The target is a Lar family restriction alleviation protein from Simiduia.

Target sequence: MAASLSPCPYCHSEQLHFVHHLLTHAVCCEHCGACGPSQRDMDDAVNLWNIVAQCQLGQRSPALEQAG

Starting binder sequence: SMRVKARVKLINKDGEPLTPSEEELEWMRRVAREALPEAVRLIKKGKRPPAFEKTFNGKKYRIIIMHRFDKERNEITITFFIYIIQAN

Backbone model:
């Protein structure tokens, strides 16, 4: 259960926390307020946060040209 | 005076971005446009929009939502991540 959490893809903060509401869970950034997908399974909420955060962080690397 | 920015992204199960076909991209934009008002309403109330599923061209997709509310700019940013969960 102690899965590593990717830093926030918007502000790069590691100040992340879990938000629980009824039957759902999400990882959220305490620093900038970004929220990952809500999921009924805690492991899914963590996994999807990491997936989308890595996608966003990868895009911040300008491997591509400006299409101008 | 709330600004809302929304994006759609096609990904695989590992989170790698995929390039959608022109038809697929138009559908993704339509899905996001239809879901956006409810998503914004929930975010303004401090709630998180739930994931949902849609079918397109015989494929089942899951739509998951990441958002940020920038209080200084009075701006909501929403990204709809879309991936295939069943390709029958």

All structures and binding changes described here are computational predictions, not experimental observations.

## Step 1: H67W

Q: With the starting design as the reference, what does H67W do in the binder's third strand?

A: It is predicted to destabilize the complex. H67 rests against target C35, and their backbones share a hydrogen bond. The variant cannot be placed reliably, but the bulkier tryptophan may disturb this close pairing.

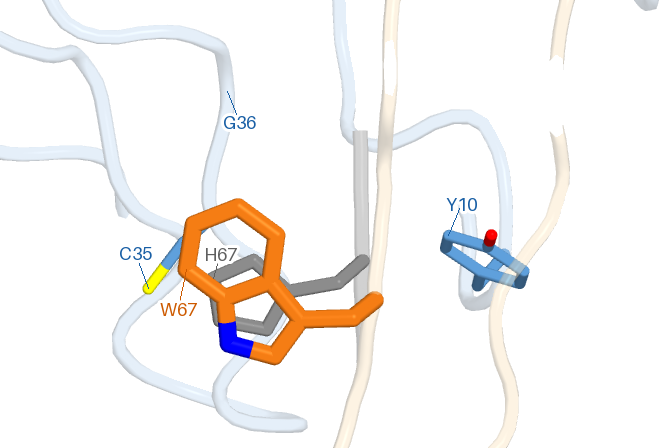
H67W, with the old side chain in gray, the new one in orange, and target Y10, C35 and G36 in blue. These views use one predicted model apiece and draw its polar contacts as dashes; the description keeps to bonds found in a majority of the models.

## Step 2: M66E

Q: How does M66E, next door on the same strand, fare?

A: The result is a predicted loss. M66 sits among target P9, Y10, W49 and V52. The variant's binding geometry is uncertain, though burying a charged glutamate in such a hydrophobic patch is probably costly.

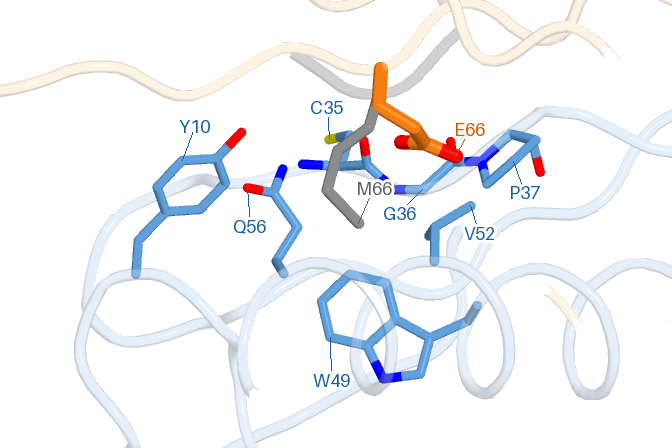
M66E laid onto the earlier design's pose, near target Y10, W49 and V52.

## Step 3: M66G

Q: What if M66G removes that side chain altogether?

A: This too is predicted to destabilize the complex, and no dependable structure emerges. Since glycine adds no charge, the two replacements together suggest that methionine's nonpolar bulk matters in itself.

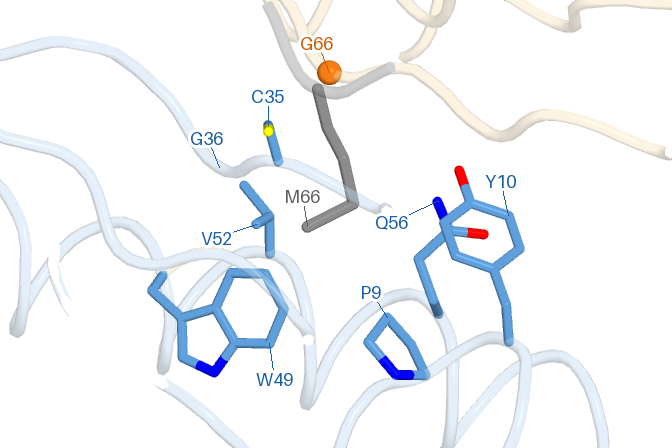
M66G laid onto the earlier design's pose, near target P9, Y10, W49 and V52.

## Step 4: H67R

Q: What happens when H67R puts a long, charged side chain in the third strand?

A: A loss is predicted. The variant's placement is unclear, and so is the fate of the backbone bond to target C35. Both arginine and tryptophan are larger than histidine, so a compact residue may fit best.

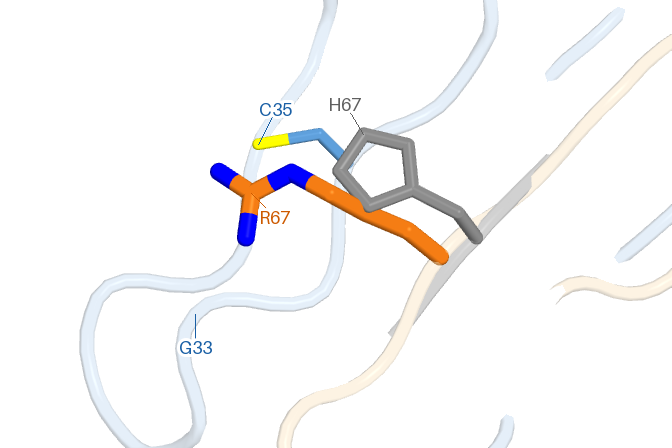
H67R beside target G33 and C35.

## Step 5: R68M

Q: One position along, what is the effect of R68M?

A: The replacement is predicted to destabilize the complex. R68 lies against target Y10, C32 and A34, while methionine's contacts cannot be assigned with confidence. The site may prefer arginine's longer reach or its flat, charged guanidinium group.

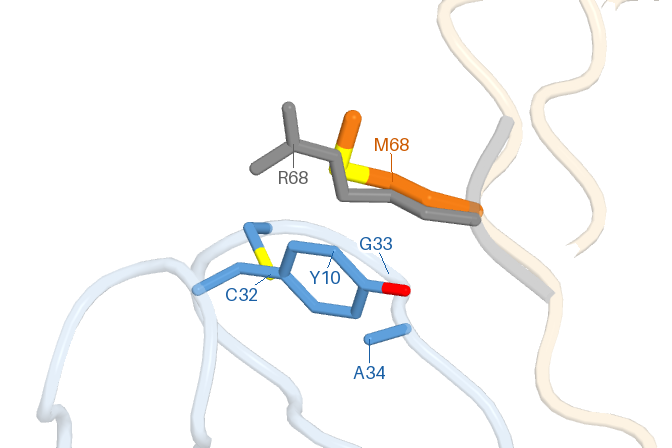
R68M with target Y10, C32, G33 and A34.

## Step 6: P49Y

Q: How does P49Y, in a binder loop, compare with the reference?

A: Predicted binding is essentially unchanged, so the reference stays. P49 only grazes target S38, and the variant gives no trustworthy picture of what the tyrosine does.

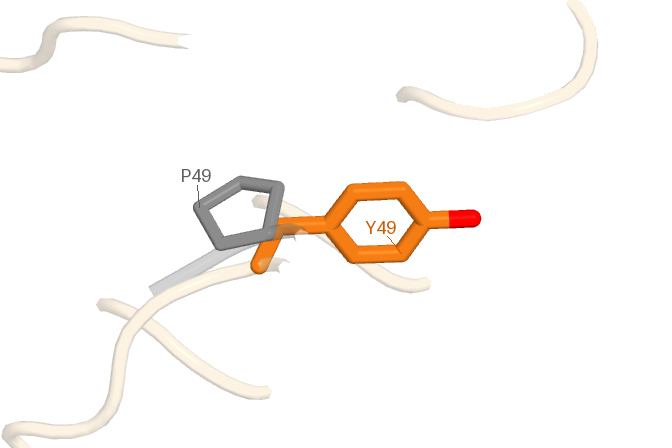
Close-up of P49Y, with no target residue near enough to draw.

## Step 7: I11E

Q: What follows from I11E in the binder's first strand?

A: It brings a predicted loss. I11 makes light contact with I51 and C55 on the target's helix. The variant has no well-defined placement, but a carboxylate plausibly suits that nonpolar surface poorly.

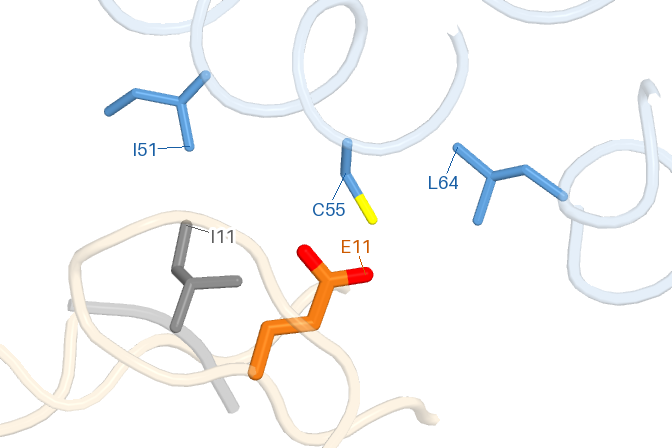
I11E near target I51, C55 and L64.

## Step 8: K47E

Q: K47E reverses a charge in a binder loop. What is the outcome?

A: It is predicted to stabilize the complex, and this variant becomes the reference. Neither lysine nor glutamate holds a steady contact with the target, so contacts do not explain the gain. Longer-range electrostatics or loop shape could contribute.

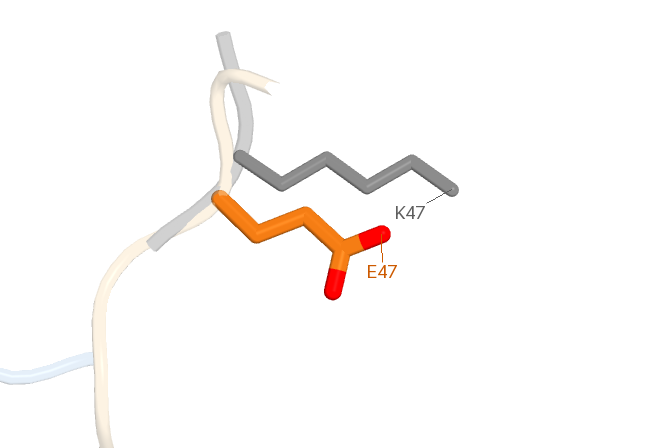
Close-up of K47E, with no target residue within drawing range.

## Step 9: F81W

Q: What does enlarging an aromatic residue with F81W do in the fourth strand?

A: The predicted loss is large. F81 presses against V52 and C55 on the target's helix. No reliable arrangement is found with tryptophan, whose double ring may be too big for the space.

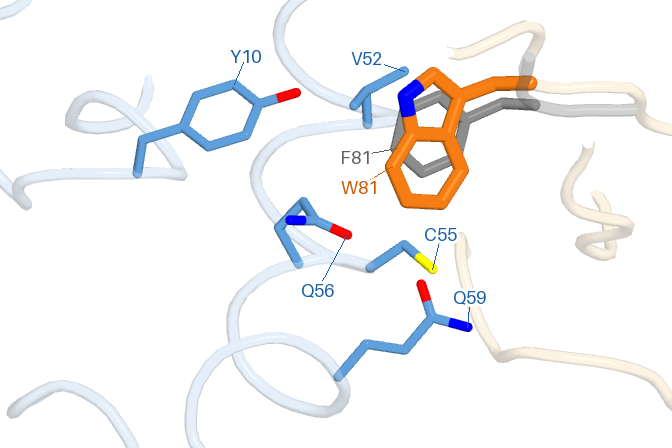
F81W with target V52, C55 and Q56.

## Step 10: R48K

Q: How does R48K, a loop replacement that keeps the positive charge, fare?

A: It is predicted to destabilize the complex. R48 contacts target V19 and C35, and lysine keeps both while adding target A26. That does not account for the loss, which may reflect a preference for arginine's broad, planar tip.

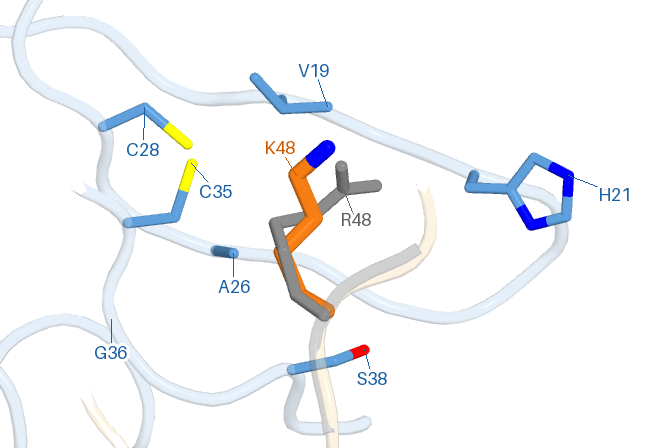
R48K among target V19, A26, C35 and S38.

## Step 11: R29E

Q: What comes of R29E, a charge reversal in the binder's first helix?

A: The prediction is neutral, and the replacement is not kept. R29 has no lasting target contact and glutamate merely brushes target L64, consistent with a peripheral position.

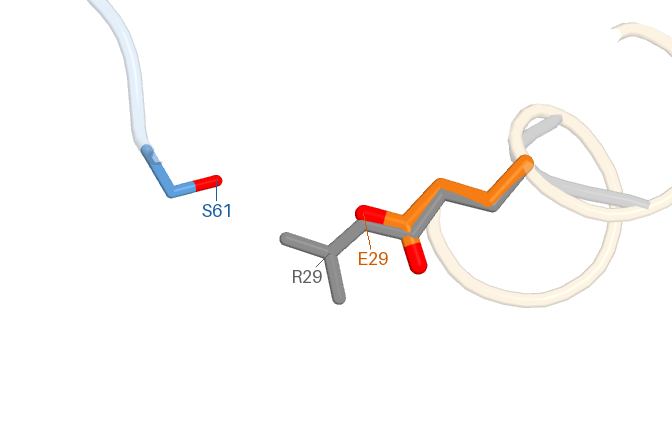
R29E near target S61, with the old binder laid onto the new pose.

## Step 12: R68K

Q: Back in the third strand, what does R68K do?

A: It gives a predicted loss. Lysine meets the same target residues as arginine, Y10, C32 and A34, so the partners alone offer no explanation. With methionine also disfavored, the guanidinium group itself seems to matter, beyond a positive charge or a long chain.

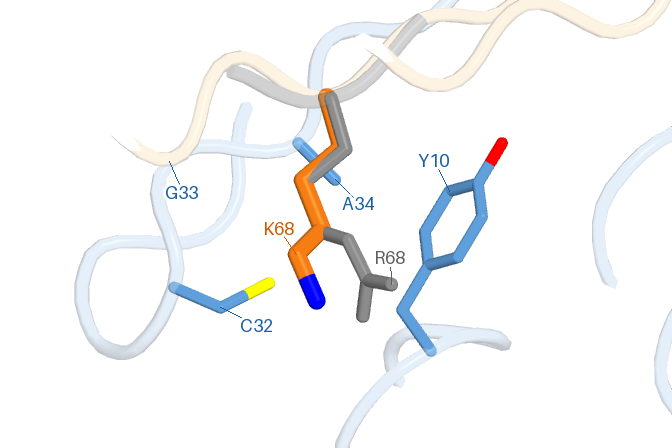
R68K beside target Y10, C32, G33 and A34.

## Step 13: A6G

Q: What is the effect of deleting a methyl group with A6G in the first strand?

A: The complex is predicted to be destabilized. A6 has no consistent target contact, and the variant's position is unresolved. The cause may be indirect, since flexible glycine tends to weaken β-strands.

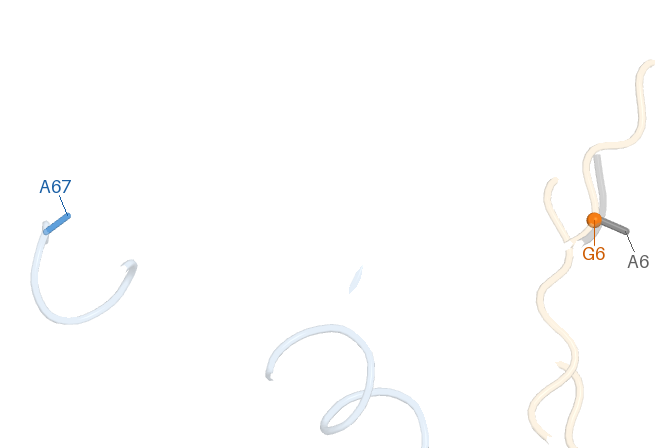
A6G with target A67.

## Step 14: I64Y

Q: How does the third strand respond to I64Y?

A: Predicted stability stays about level, and the reference keeps isoleucine. I64 touches target P37, L48 and V52. Tyrosine retains the first two but loses V52, while binder T79 gains a hydrogen bond to target Q56. These changes may offset each other.

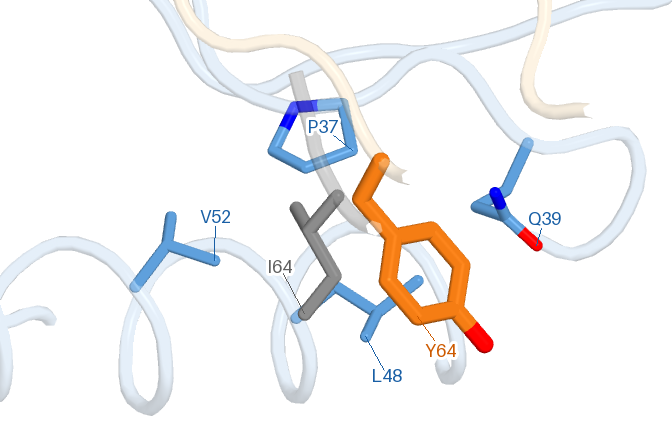
I64Y among target P37, Q39, L48 and V52.

## Step 15: F69A

Q: What happens when F69A removes a ring from the third strand?

A: A predicted loss follows. F69 only skims target G33, and alanine is similarly marginal at target C32. Such faint contacts explain little, so the ring may instead support the binder's own structure.

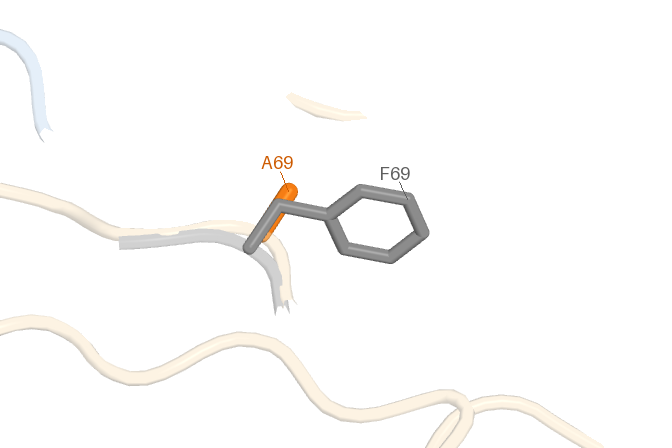
Close-up of F69A, with no target residue close enough to show.

## Step 16: R7K

Q: How does R7K, in the first strand, compare with the reference?

A: It is predicted to destabilize the complex. R7 just reaches target E65, whereas the shorter lysine finds no steady partner. A weak charge attraction may be lost, although the evidence is thin.

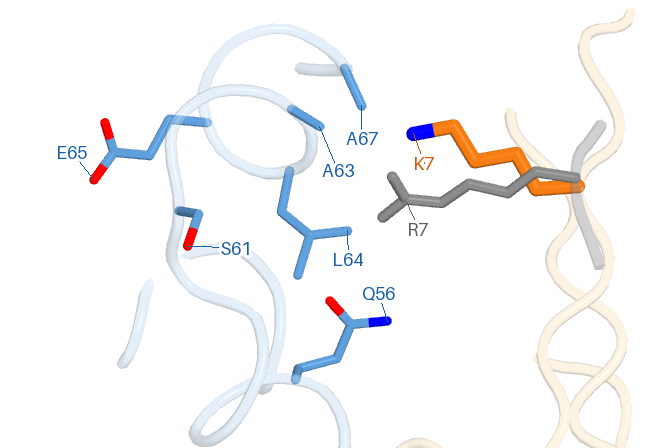
R7K near target L64, E65 and A67.

## Step 17: I65P

Q: What does I65P do in the third strand?

A: It yields a predicted gain and joins K47E in the reference. I65 only brushes target C35, G36 and P37. Proline settles against target P37, and binder R62 gains contact with target L48. Proline often disrupts strands, but here its rigid ring may hold the backbone in a shape that suits the target's loop.

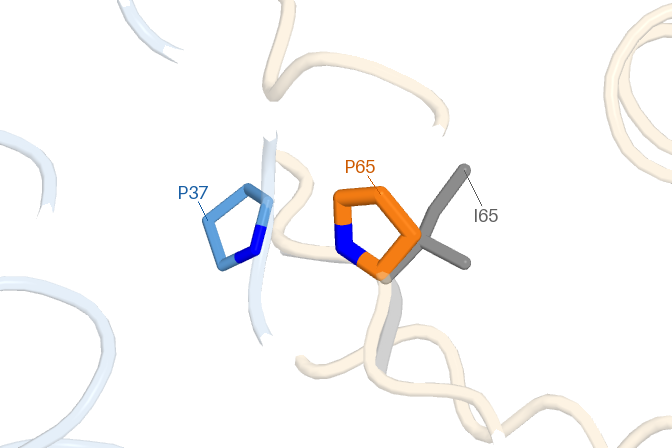
I65P beside target P37.

## Step 18: A51E

Q: What results from adding a charge to a binder loop with A51E?

A: It is predicted to destabilize the complex strongly. A51 hydrogen-bonds through its backbone to target Q39. Glutamate also bonds to Q39, but the surroundings shift. Binder R48 leaves target V19 for A26 and forms hydrogen bonds to target T24 and S38. Binder P49 loses its backbone pairing with target S38, and binder R62 parts from target L48. The new interactions apparently fail to repay those lost.

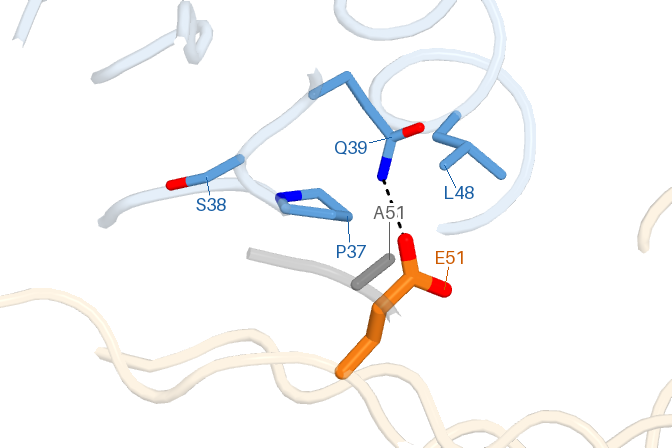
A51E with target P37, S38, Q39 and L48.

## Step 19: Y83Q

Q: What is the outcome of Y83Q in the fourth strand?

A: The predicted gain is large, and the replacement enters the reference. Y83 has no persistent target contact. Glutamine lightly touches target I51, while binder I11 loses its packing against target C55. These changes do not explain so large an effect, though a slimmer side chain might be easier to accommodate beside the target's helix.

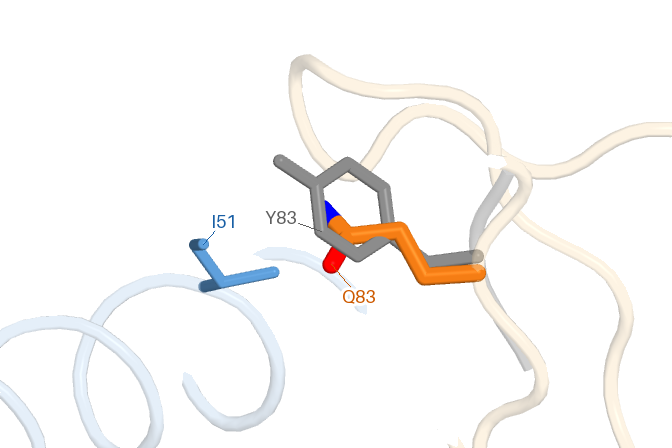
Y83Q beside target I51.

## What the predictions favor

The best design carries K47E+I65P+Y83Q and is predicted to form a far more stable complex than the starting binder.

Final sequence: SMRVKARVKLINKDGEPLTPSEEELEWMRRVAREALPEAVRLIKKGERPPAFEKTFNGKKYRIIPMHRFDKERNEITITFFIQIIQAN

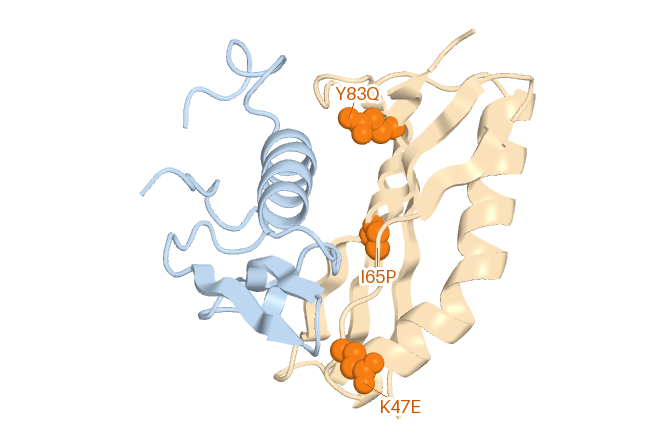
The whole final complex, with the target in pale blue, the binder in pale orange and the side chains of K47E+I65P+Y83Q as orange spheres.

The modelled interface is confident and centers on the binder's third strand. The predictions favor hydrophobic M66 against target P9, Y10, W49 and V52, compact H67 pairing backbones with target C35, and arginine at 68 against target Y10, C32 and A34. Binder P65 meets target P37, and binder R62 meets target L48. Binder position 64 covers both of those residues and accepts isoleucine or tyrosine.

Around this strand, the predictions favor phenylalanine at binder position 81 against target V52 and C55, and arginine at 48 against target V19 and C35. The binder's loop forms backbone hydrogen bonds from P49 to target S38 and from the small A51 to target Q39. Binder E47 and Q83 are preferred despite little or no direct contact.

The predictions most strongly disfavor tryptophan at binder position 81 and glutamate at 51. They also argue against glutamate at the nonpolar positions 11 and 66, larger residues at 67, and trimming the side chains at 6, 66 or 69. Lysine is not expected to stand in for arginine at 7, 48 or 68, nor is methionine at 68.